Fitting a minibinder to a VapC family toxin

A protein surface that mixes charged and oily groups poses an awkward problem: a partner must displace water from it without leaving buried charges or hydrogen-bonding groups unpaired. Here the surface belongs to a type II toxin-antitoxin system VapC family toxin from Longimicrobium sp., whose helices and loops present arginines alongside leucines, tyrosines and histidines.

The target sequence, which may be one domain of the protein: MPLFLDACALAKRYLHEGESTRKMREITGRFERWGGFVVSSLIEPEVISALGKYARTKSPHQEHYYHLHPRVVDSFRRDLSRPAFTIIPVTDEEIEAAADLLKAHPEFAIGAADAIHLATALALSAQGQAQAPLVFVTADKGLAAAAREKGLPVFNPLYEGPEELEKIANTGS

The starting minibinder, 63 residues long: MKDKDVVLLKDNDGRDIIVEVNKNLTAEEIYEIAKKDFGKDLDSDEVKDRNLKVLKEALKELQ

Backbone model:
């Protein structure tokens, strides 16, 4: 049961955001249990941007976050290079699928990047990947709702605990 | 605001993580909150001494 991660969920591993950080750390520390992680290649600039925003918002000292940001970015990039991560490139086909998704669903309160993540996950799910379903992991309420509407199992670390992933894994068998 | 800031701590695997500091807390109290939020990735005694030193220096800067 591979986990498809969006940027807001994955960034929580490196940020002090309470229980959602703990949940994401616990989940990602157990990658062998889930069969690995899948991400769009878009996730790298998105997470780097989120790490920068957090530092700018939380530090009163501009020079502080200029020193902090590159180091935490290096740690993230080191993790992303591990074999546990499968990185799906953003191609013209993925962009077109995301645009078609937004055209078909004007009611989805999601942005362009969210639509690329969702379209990528839907394409992988349609290929009949793995013995257990691909689980879409996001901390964005609108994207979680859109993914559920399209029939993906969803884990949102803001509202759910790791035990919910265990239930999905057991039900899918 | 001069009461709060962020610092980098190291997790058990040597990765940098961003942690909030607040001058109303001791370094030990801040670290216990960080351990709660980062879980097993901060439970090693080896990283604890380095992280507490970083937190104590950050708290001095907030004085």
């Amino acid at each position: 049961m591979p986990l498809f991660l969006d940027a807001c969920a994955l960034a929580k591993r490196y940020l002090h955001e309470g229980e959602s950080t703990r949940k994401m750390r616990e989940i990602t520390g157990r990658f062998e249990r889930w069969g690995g992680f899948v991400v769009s290649s878009l996730i790298e600039p998105e997470v780097i941007s989120a790490l920068g925003k957090y530092a700018r918002t939380k530090s009163p000292h501009q020079e502080h976050y200029y020193h902090l940001h590159p180091r935490v970015v290096d740690s993230f990039r080191r993790d992303l290079s591990r074999p546990a991560f499968t990185i799906i490139p953003v191609t013209d086909e993925e962009i077109e699928a995301a645009a078609d998704l937004l055209k078909a669903h004007p009611e989805f309160a999601i942005g362009a990047a969210d639509a690329i993540h969702l379209a990528t996950a839907l394409a992988l799910s349609a290929q009949g990947q793995a013995q257990a379903p691909l689980v879409f992991v996001t901390a964005d309420k609108g994207l979680a709702a859109a993914a559920r509407e399209k029939g993906l199992p969803v884990f949102n670390p803001l509202y759910e605990g790791p035990e919910e992933l265990e239930k999905i894994a057991n039900t899918g068998s | 605001m001069k009461d709060k800031d962020v610092v980098l701590l190291k997790d058990n695997d040597g990765r940098d993580i961003i942690v909030e500091v607040n001058k109303n807390l001791t370094a030990e109290e801040i670290y216990e909150i960080a351990k709660k939020d980062f879980g097993k990735d901060l439970d090693s005694d080896e990283v604890k001494d380095r992280n507490l030193k970083v937190l104590k220096e950050a708290l001095k800067e907030l004085q």

All structures and changes in binding described here are computed, and none has been checked by experiment. Each step makes one or more replacements in the current lead, the best binder so far, and is judged against it.

Step 1 combines p.Asp5Leu, p.Ile18Lys and p.Ala34Gly, which together are predicted to be detrimental to binding. In the current lead, Asp5 on the first strand hydrogen-bonds to target Ser59 and His64. Ile18, on the second strand, pairs its backbone with target Tyr14 and His16 and rests against Leu15, Tyr54 and Val72, while Ala34 in the binder's first helix grazes target His16. The variant cannot be placed reliably, so its contacts are unknown. Putting lysine among oily groups is plausibly costly, but the replacements cannot be judged separately. None is kept.

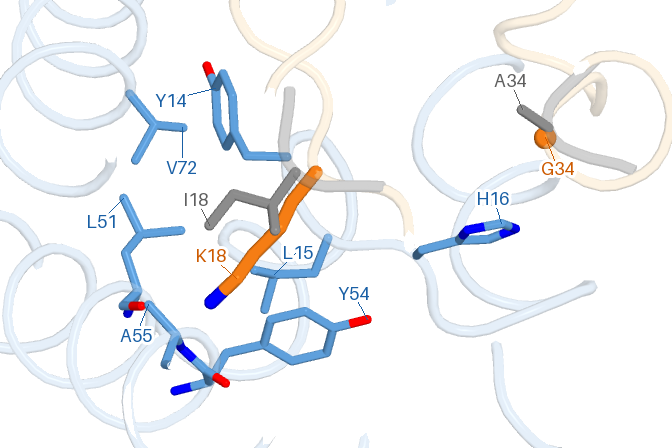
The p.Ile18Lys and p.Ala34Gly replacements are laid onto the earlier pose near target Tyr14, His16, Tyr54 and Val72, with old side chains gray, new ones orange and target residues blue. Only one of the repeated predictions is pictured each time, with dashes for its possible hydrogen bonds; a bond that most other predictions lack is treated as absent in the text.

Step 2 puts p.Asp11Tyr on the binder, and predicted binding goes down. Asp11, on the first strand, forms a salt bridge, a close pairing of opposite charges, with target Arg25. No dependable complex emerges for the variant, but a bulky, neutral tyrosine could not supply that pairing. Aspartate stays.

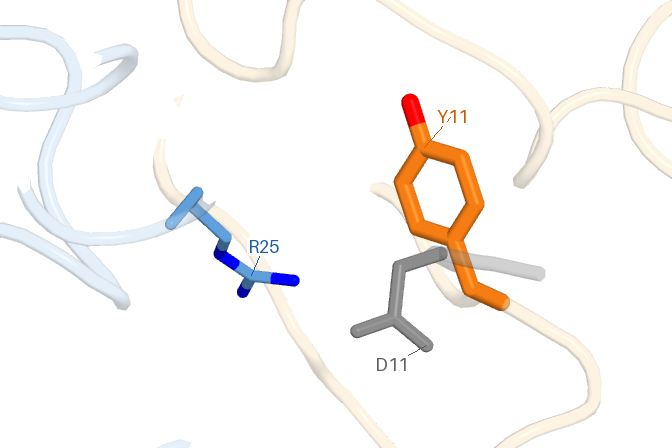
The p.Asp11Tyr replacement is laid onto the earlier pose beside target Arg25.

In step 3, the p.Arg15Lys variant is expected to bind more weakly than the current lead. Arg15, on the second strand, touches target Ser75 and bridges to Asp79, despite the nearby positive charges of target Arg13, Arg78 and Arg82. The variant's position is uncertain, and it is dropped. Since lysine preserves the charge, arginine's reach or hydrogen-bonding geometry may matter.

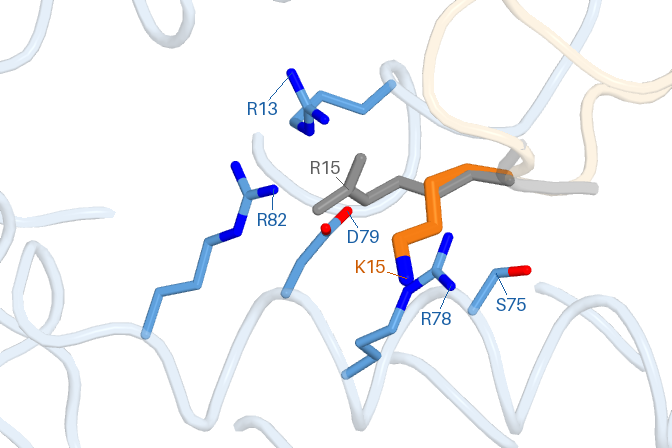
The p.Arg15Lys replacement is overlaid near target Ser75, Arg78, Asp79 and Arg82.

Step 4 joins p.Lys4Phe, p.Leu8Arg and p.Asp41Asn, a set predicted to disfavor complex formation. Binder Lys4 only brushes target Pro60, Leu8 on the first strand lies against target Leu68 and Arg71, and loop residue Asp41 pairs with target Arg25. The new contacts are unresolved. Adding positive charge beside one arginine and removing negative charge beside another could both hurt, and the set is discarded.

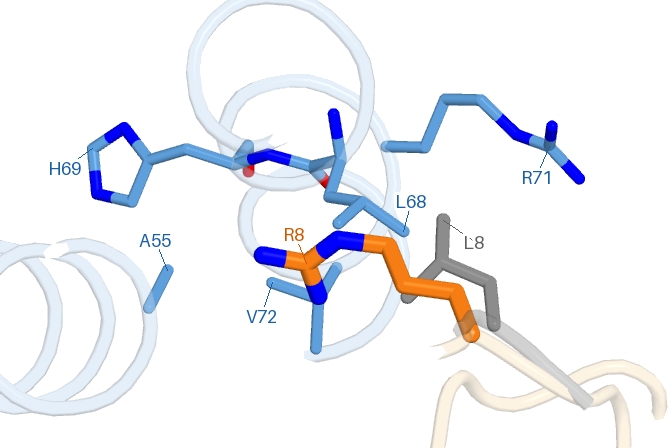
The p.Leu8Arg replacement is overlaid near target Leu68, Arg71 and Val72.

Swap in p.Ile18Leu at step 5, and the modelled binder ends up stronger. Where isoleucine meets target Leu15, Tyr54 and Val72, leucine lies against target His16 and Tyr65, with backbone hydrogen bonds to His16 and Arg25. Binder Glu20 gains contact with target His16, while binder Asp5, Asp11 and Arg15 lose their respective links to target Ser59, Arg25 and Ser75. Leucine is similarly oily but branches farther from the backbone, which may let the strand settle differently. This variant becomes the current lead.

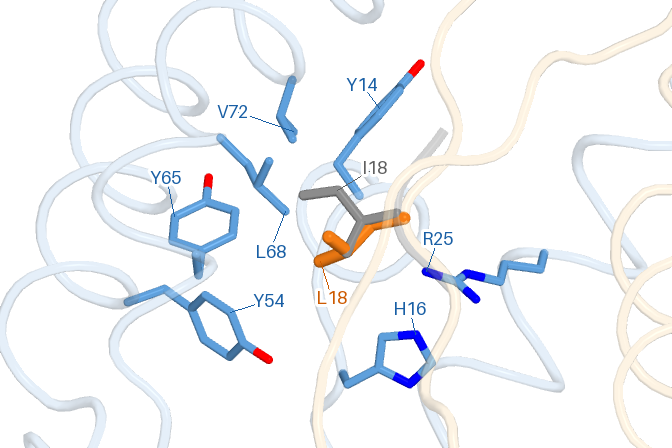
The p.Ile18Leu replacement appears near target His16, Arg25 and Tyr65, with the old binder laid onto the new pose.

Were the binder to take on p.Phe38Asp, as in step 6, the predicted result would be a loss of binding. Phe38, in the first helix, now leans on target Arg13 and Arg25, whereas aspartate only skims Arg22 and Arg25. Binder Glu20 also loses a backbone hydrogen bond to target His16. A broad ring apparently serves better here than a short acid, even among arginines, so phenylalanine stays.

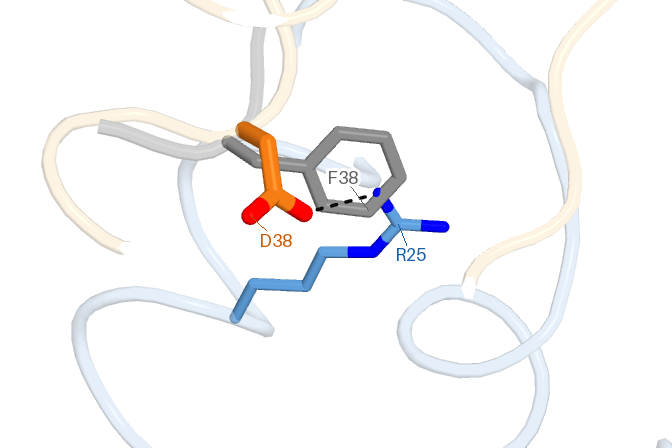
The p.Phe38Asp replacement appears beside target Arg25, with the old binder laid onto the new pose.

Applied in step 7, p.Asp16Val is predicted to be highly detrimental. Asp16, on the second strand, forms a salt bridge with target Arg71, and its backbone hydrogen-bonds to Ser75. The variant finds no convincing placement and is dropped. Valine has the same backbone groups but no charge, which points to the salt bridge as a likely loss.

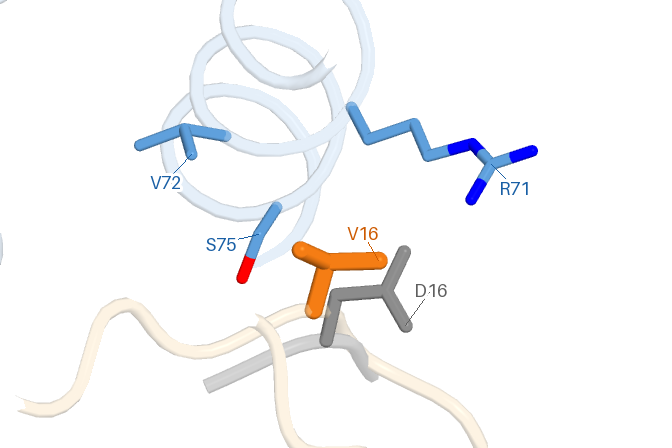
The p.Asp16Val replacement is shown with target Arg71, Val72 and Ser75.

Step 8 puts p.Arg15Glu on the binder, and predicted binding falls sharply. In the current lead, Arg15 lies along target Arg78 and Arg82 while pairing with Asp79. An acid might seem suited to those arginines, but it could also repel Asp79. That remains an inference, as the variant has no trustworthy bound structure. Arginine stays.

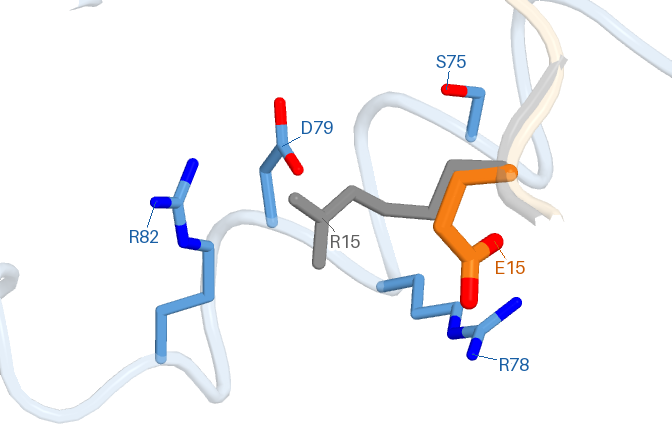
The p.Arg15Glu replacement is overlaid near target Arg78, Asp79 and Arg82.

In step 9, the p.Leu8His variant is computed to bind far more weakly than the current lead. Binder Leu8 offers a nonpolar surface to target Leu68 and Arg71. Histidine's rigid, polar ring may fit that space poorly, although its contacts cannot be established. It is not kept.

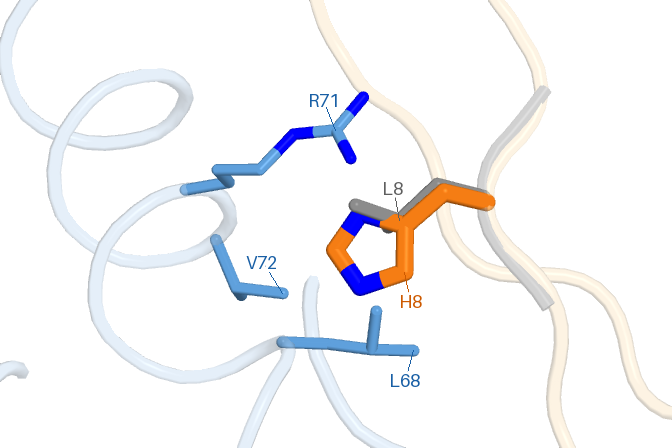
The p.Leu8His replacement is overlaid near target Leu68, Arg71 and Val72.

Step 10 combines p.Leu18Ile, p.Asn24Asp and p.Ile33Phe, which are expected to disfavor complex formation. Binder Leu18 contacts target His16 and Tyr65, while the binder's loop residue Asn24 and helical Ile33 have no lasting contact with the target. Undoing step 5 is an obvious suspect, but the variant's placement is unclear and the other replacements may contribute. The current lead stands.

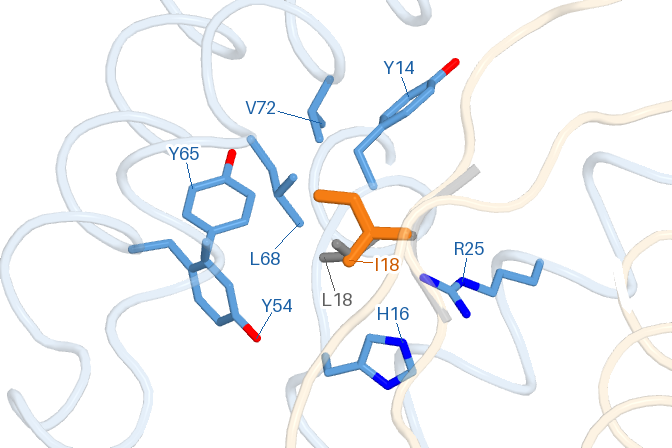
The p.Leu18Ile replacement is overlaid near target His16, Arg25 and Tyr65.

Swap in p.Leu8Phe at step 11, and the binder ends up much weaker in prediction. The side chain facing target Leu68 and Arg71 remains oily, yet no reliable complex results. Read alongside histidine, this suggests a problem of ring bulk or shape beyond polarity alone. The replacement is dropped.

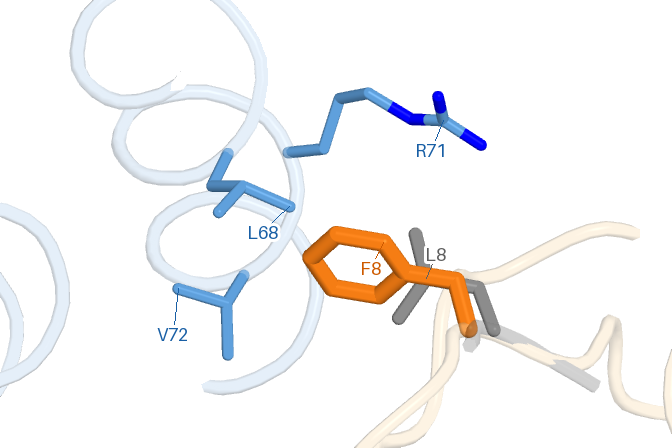
The p.Leu8Phe replacement is shown with target Leu68, Arg71 and Val72.

Were the binder to take on p.Asp41Ile, as in step 12, computed binding would decline. In the current lead, Asp41 reaches from its loop to form salt bridges with target Arg13 and Arg82. Isoleucine's location is uncertain, but it can compensate neither charge, which probably explains the decline. Aspartate stays.

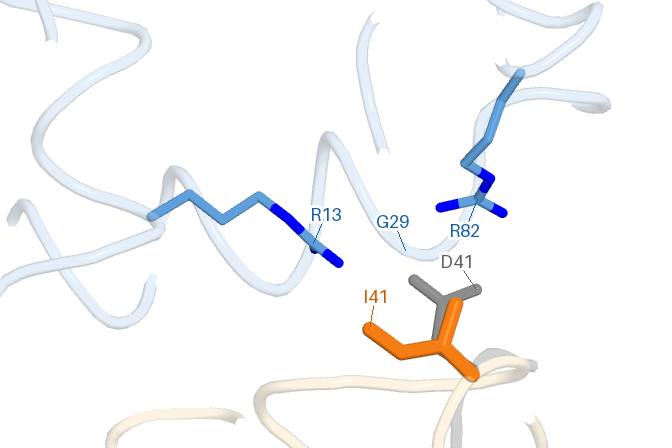
The p.Asp41Ile replacement is overlaid near target Arg13, Gly29 and Arg82.

Applied in step 13, p.Asp41Leu is predicted to be strongly detrimental. The same bridges to target Arg13 and Arg82 are at stake, and again the variant cannot be positioned with confidence. Two differently shaped hydrocarbons both fall short, suggesting that charge is what this position contributes. The current lead is unchanged.

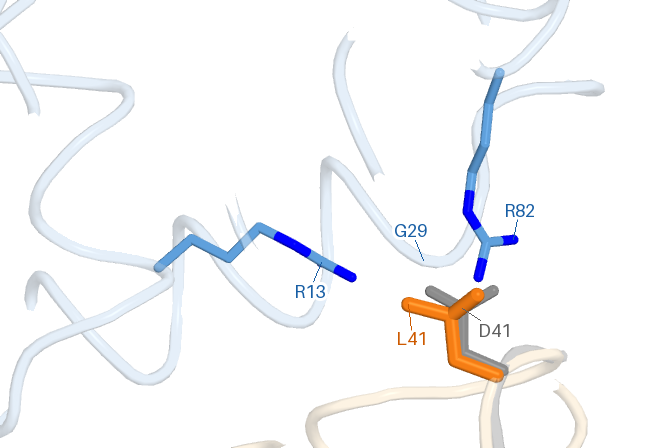
The p.Asp41Leu replacement is shown with target Arg13, Gly29 and Arg82.

Step 14 puts p.Arg15Pro on the binder, and predicted binding is about flat. The binder shifts: instead of pairing with target Asp79, residue 15 meets target Arg13 and Tyr14 and makes a backbone hydrogen bond to Arg25. Binder Asp5, Val6 and Ala34's strand-side neighbours are not all affected alike: Asp5, Val6 and Leu8 gain contacts with target Ser59, Ala55 and Val72, respectively, while Asp16 loses its bridge to target Arg71 and Glu20 leaves target His16. Gains and losses seem to cancel, and proline is not carried forward.

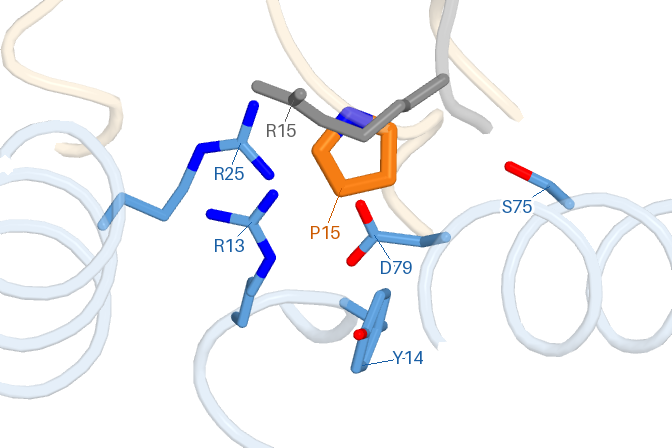
The p.Arg15Pro replacement appears near target Arg13, Tyr14, Arg25 and Asp79, with the old binder laid onto the new pose.

In step 15, the p.Asp13Ala variant is predicted to bind more tightly than the current lead. Binder Asp13, in a loop, makes a backbone hydrogen bond to target Arg78, whereas alanine has no persistent contact. Elsewhere, binder Asp5 regains its hydrogen bond to target Ser59, Asp11 regains its bridge to target Arg25, and Arg15 settles against target Asp79, although Glu20 loses its links to target His16. The benefit thus appears indirect. This variant becomes the current lead.

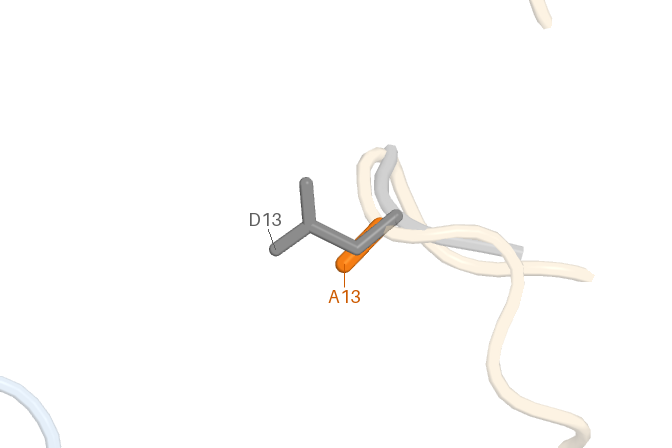
The p.Asp13Ala replacement is shown with the old binder laid onto the new pose and no target residue near enough to draw.

Step 16 introduces p.Lys4Arg, which is expected to disfavor complex formation strongly. Binder Lys4, on the first strand, now lies against the like-charged target Lys58. Arginine's larger head might aggravate that encounter, but without a credible bound structure, the contacts do not explain so large an effect. Lysine stays.

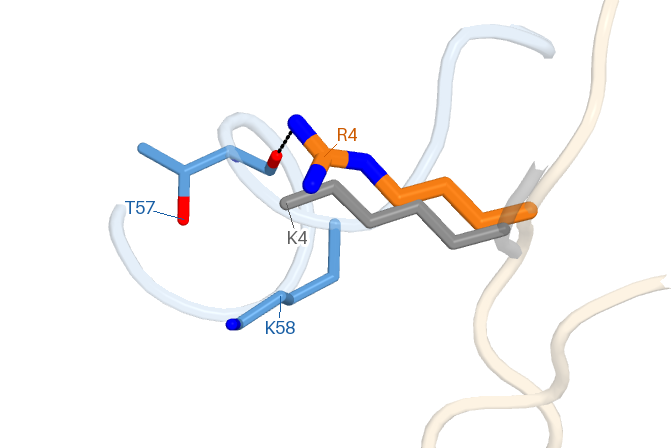
The p.Lys4Arg replacement is shown with target Thr57 and Lys58.

Swap in p.Ala34Gly, p.Phe38Ile and p.Asp41Leu at step 17, and the modelled binder ends up far weaker. In the current lead, Ala34 grazes target His16, Phe38 covers target His16, Thr21 and Arg25, and Asp41 pairs with that same arginine. The variant's contacts are undetermined. Leucine at 41 has already hurt alone, while glycine may loosen the helix and isoleucine lacks the ring's breadth. All are discarded.

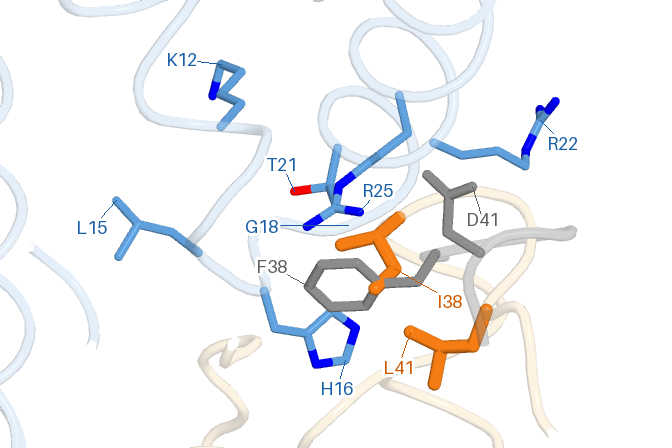
The p.Phe38Ile and p.Asp41Leu replacements are overlaid near target His16, Thr21, Arg22 and Arg25.

Were the binder to take on p.Leu8Ala, p.Ala13Asp and p.Ile33Asp, as in step 18, predicted binding would improve. Ala8 retains only a light touch on target Leu68 and Arg71, residue 13 makes no regular contact either way, and Asp33 rests on target His16 as isoleucine does. These contacts do not explain the gain. Less crowding at 8 or extra negative charge facing a positive surface could help, but neither is isolated. All three enter the current lead, reversing the replacement from step 15.

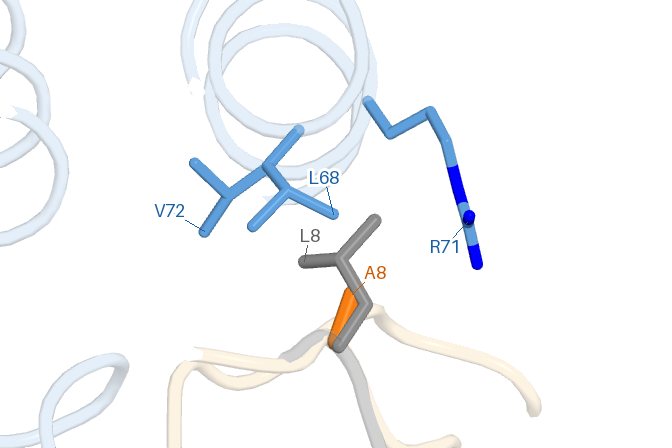
The p.Leu8Ala replacement is shown with target Leu68, Arg71 and Val72.

Applied together in step 19, p.Lys2Glu, p.Arg15Ala and p.Asp37Asn are predicted to be highly detrimental. Binder residue 2 still touches target Pro60. In the first helix, Asn37 keeps aspartate's contacts with target His16, Gly18 and Arg22 and adds a hydrogen bond to the backbone of target Glu19. Binder Ala15, however, merely brushes target Ser75, giving up contact with Arg78 and the bridge to Asp79. That is the most visible loss, though not a proven cause. The set is dropped.

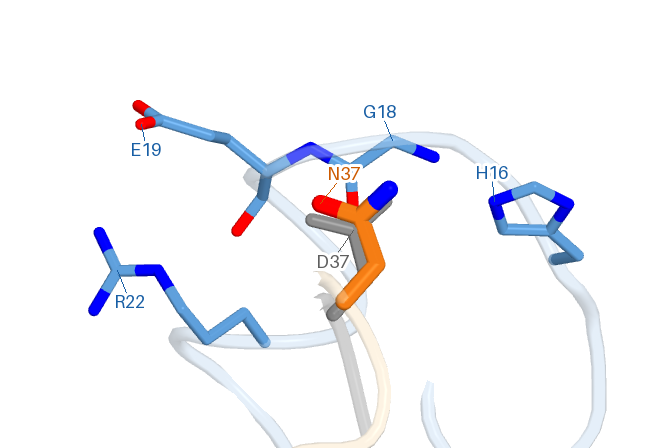
The p.Asp37Asn replacement is shown with target His16, Gly18, Glu19 and Arg22.

The best design overall comes from step 18 and differs from the start by p.Leu8Ala, p.Ile18Leu and p.Ile33Asp. It is predicted to bind far better than the starting design, with a confidently modelled interface.

Its sequence: MKDKDVVALKDNDGRDILVEVNKNLTAEEIYEDAKKDFGKDLDSDEVKDRNLKVLKEALKELQ

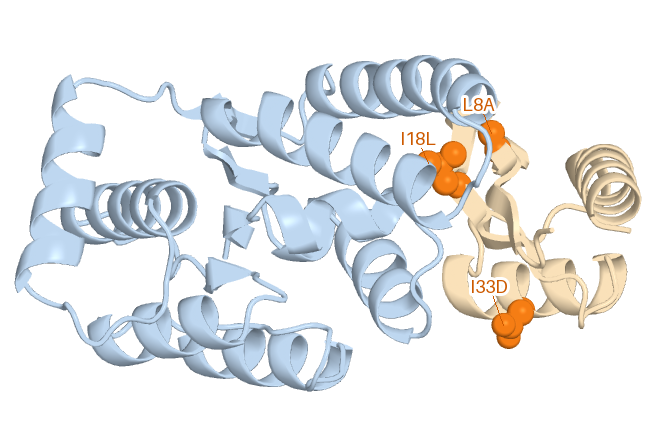
The final complex shows the target in pale blue and the binder in pale orange, with side chains that differ from the start as orange spheres.

The predictions favor a binder with an oily center and well-placed charges around it. At the center is Leu18, which in the final model pairs its backbone with target Tyr14 and His16 and nestles against Leu15, Tyr54 and Val72, as the original isoleucine does. Aromatic Phe38 is favored over target His16, Thr21 and Arg25. Acids are favored at binder positions 11 and 41, facing target Arg25, and at 16, facing target Arg71. Arginine at 15 suits target Asp79, with proline matching it only in a shifted pose. Binder Asp5, Val6, Glu20 and Asp37 add modelled contacts, though none is tested alone.

The predictions disfavor rings at binder position 8, arginine at 4, lysine or glutamate at 15, aspartate at 38, and uncharged substitutes for the acids at 11, 16 and 41. A small residue at 8 and an acid at 33 are favored only as part of a combination.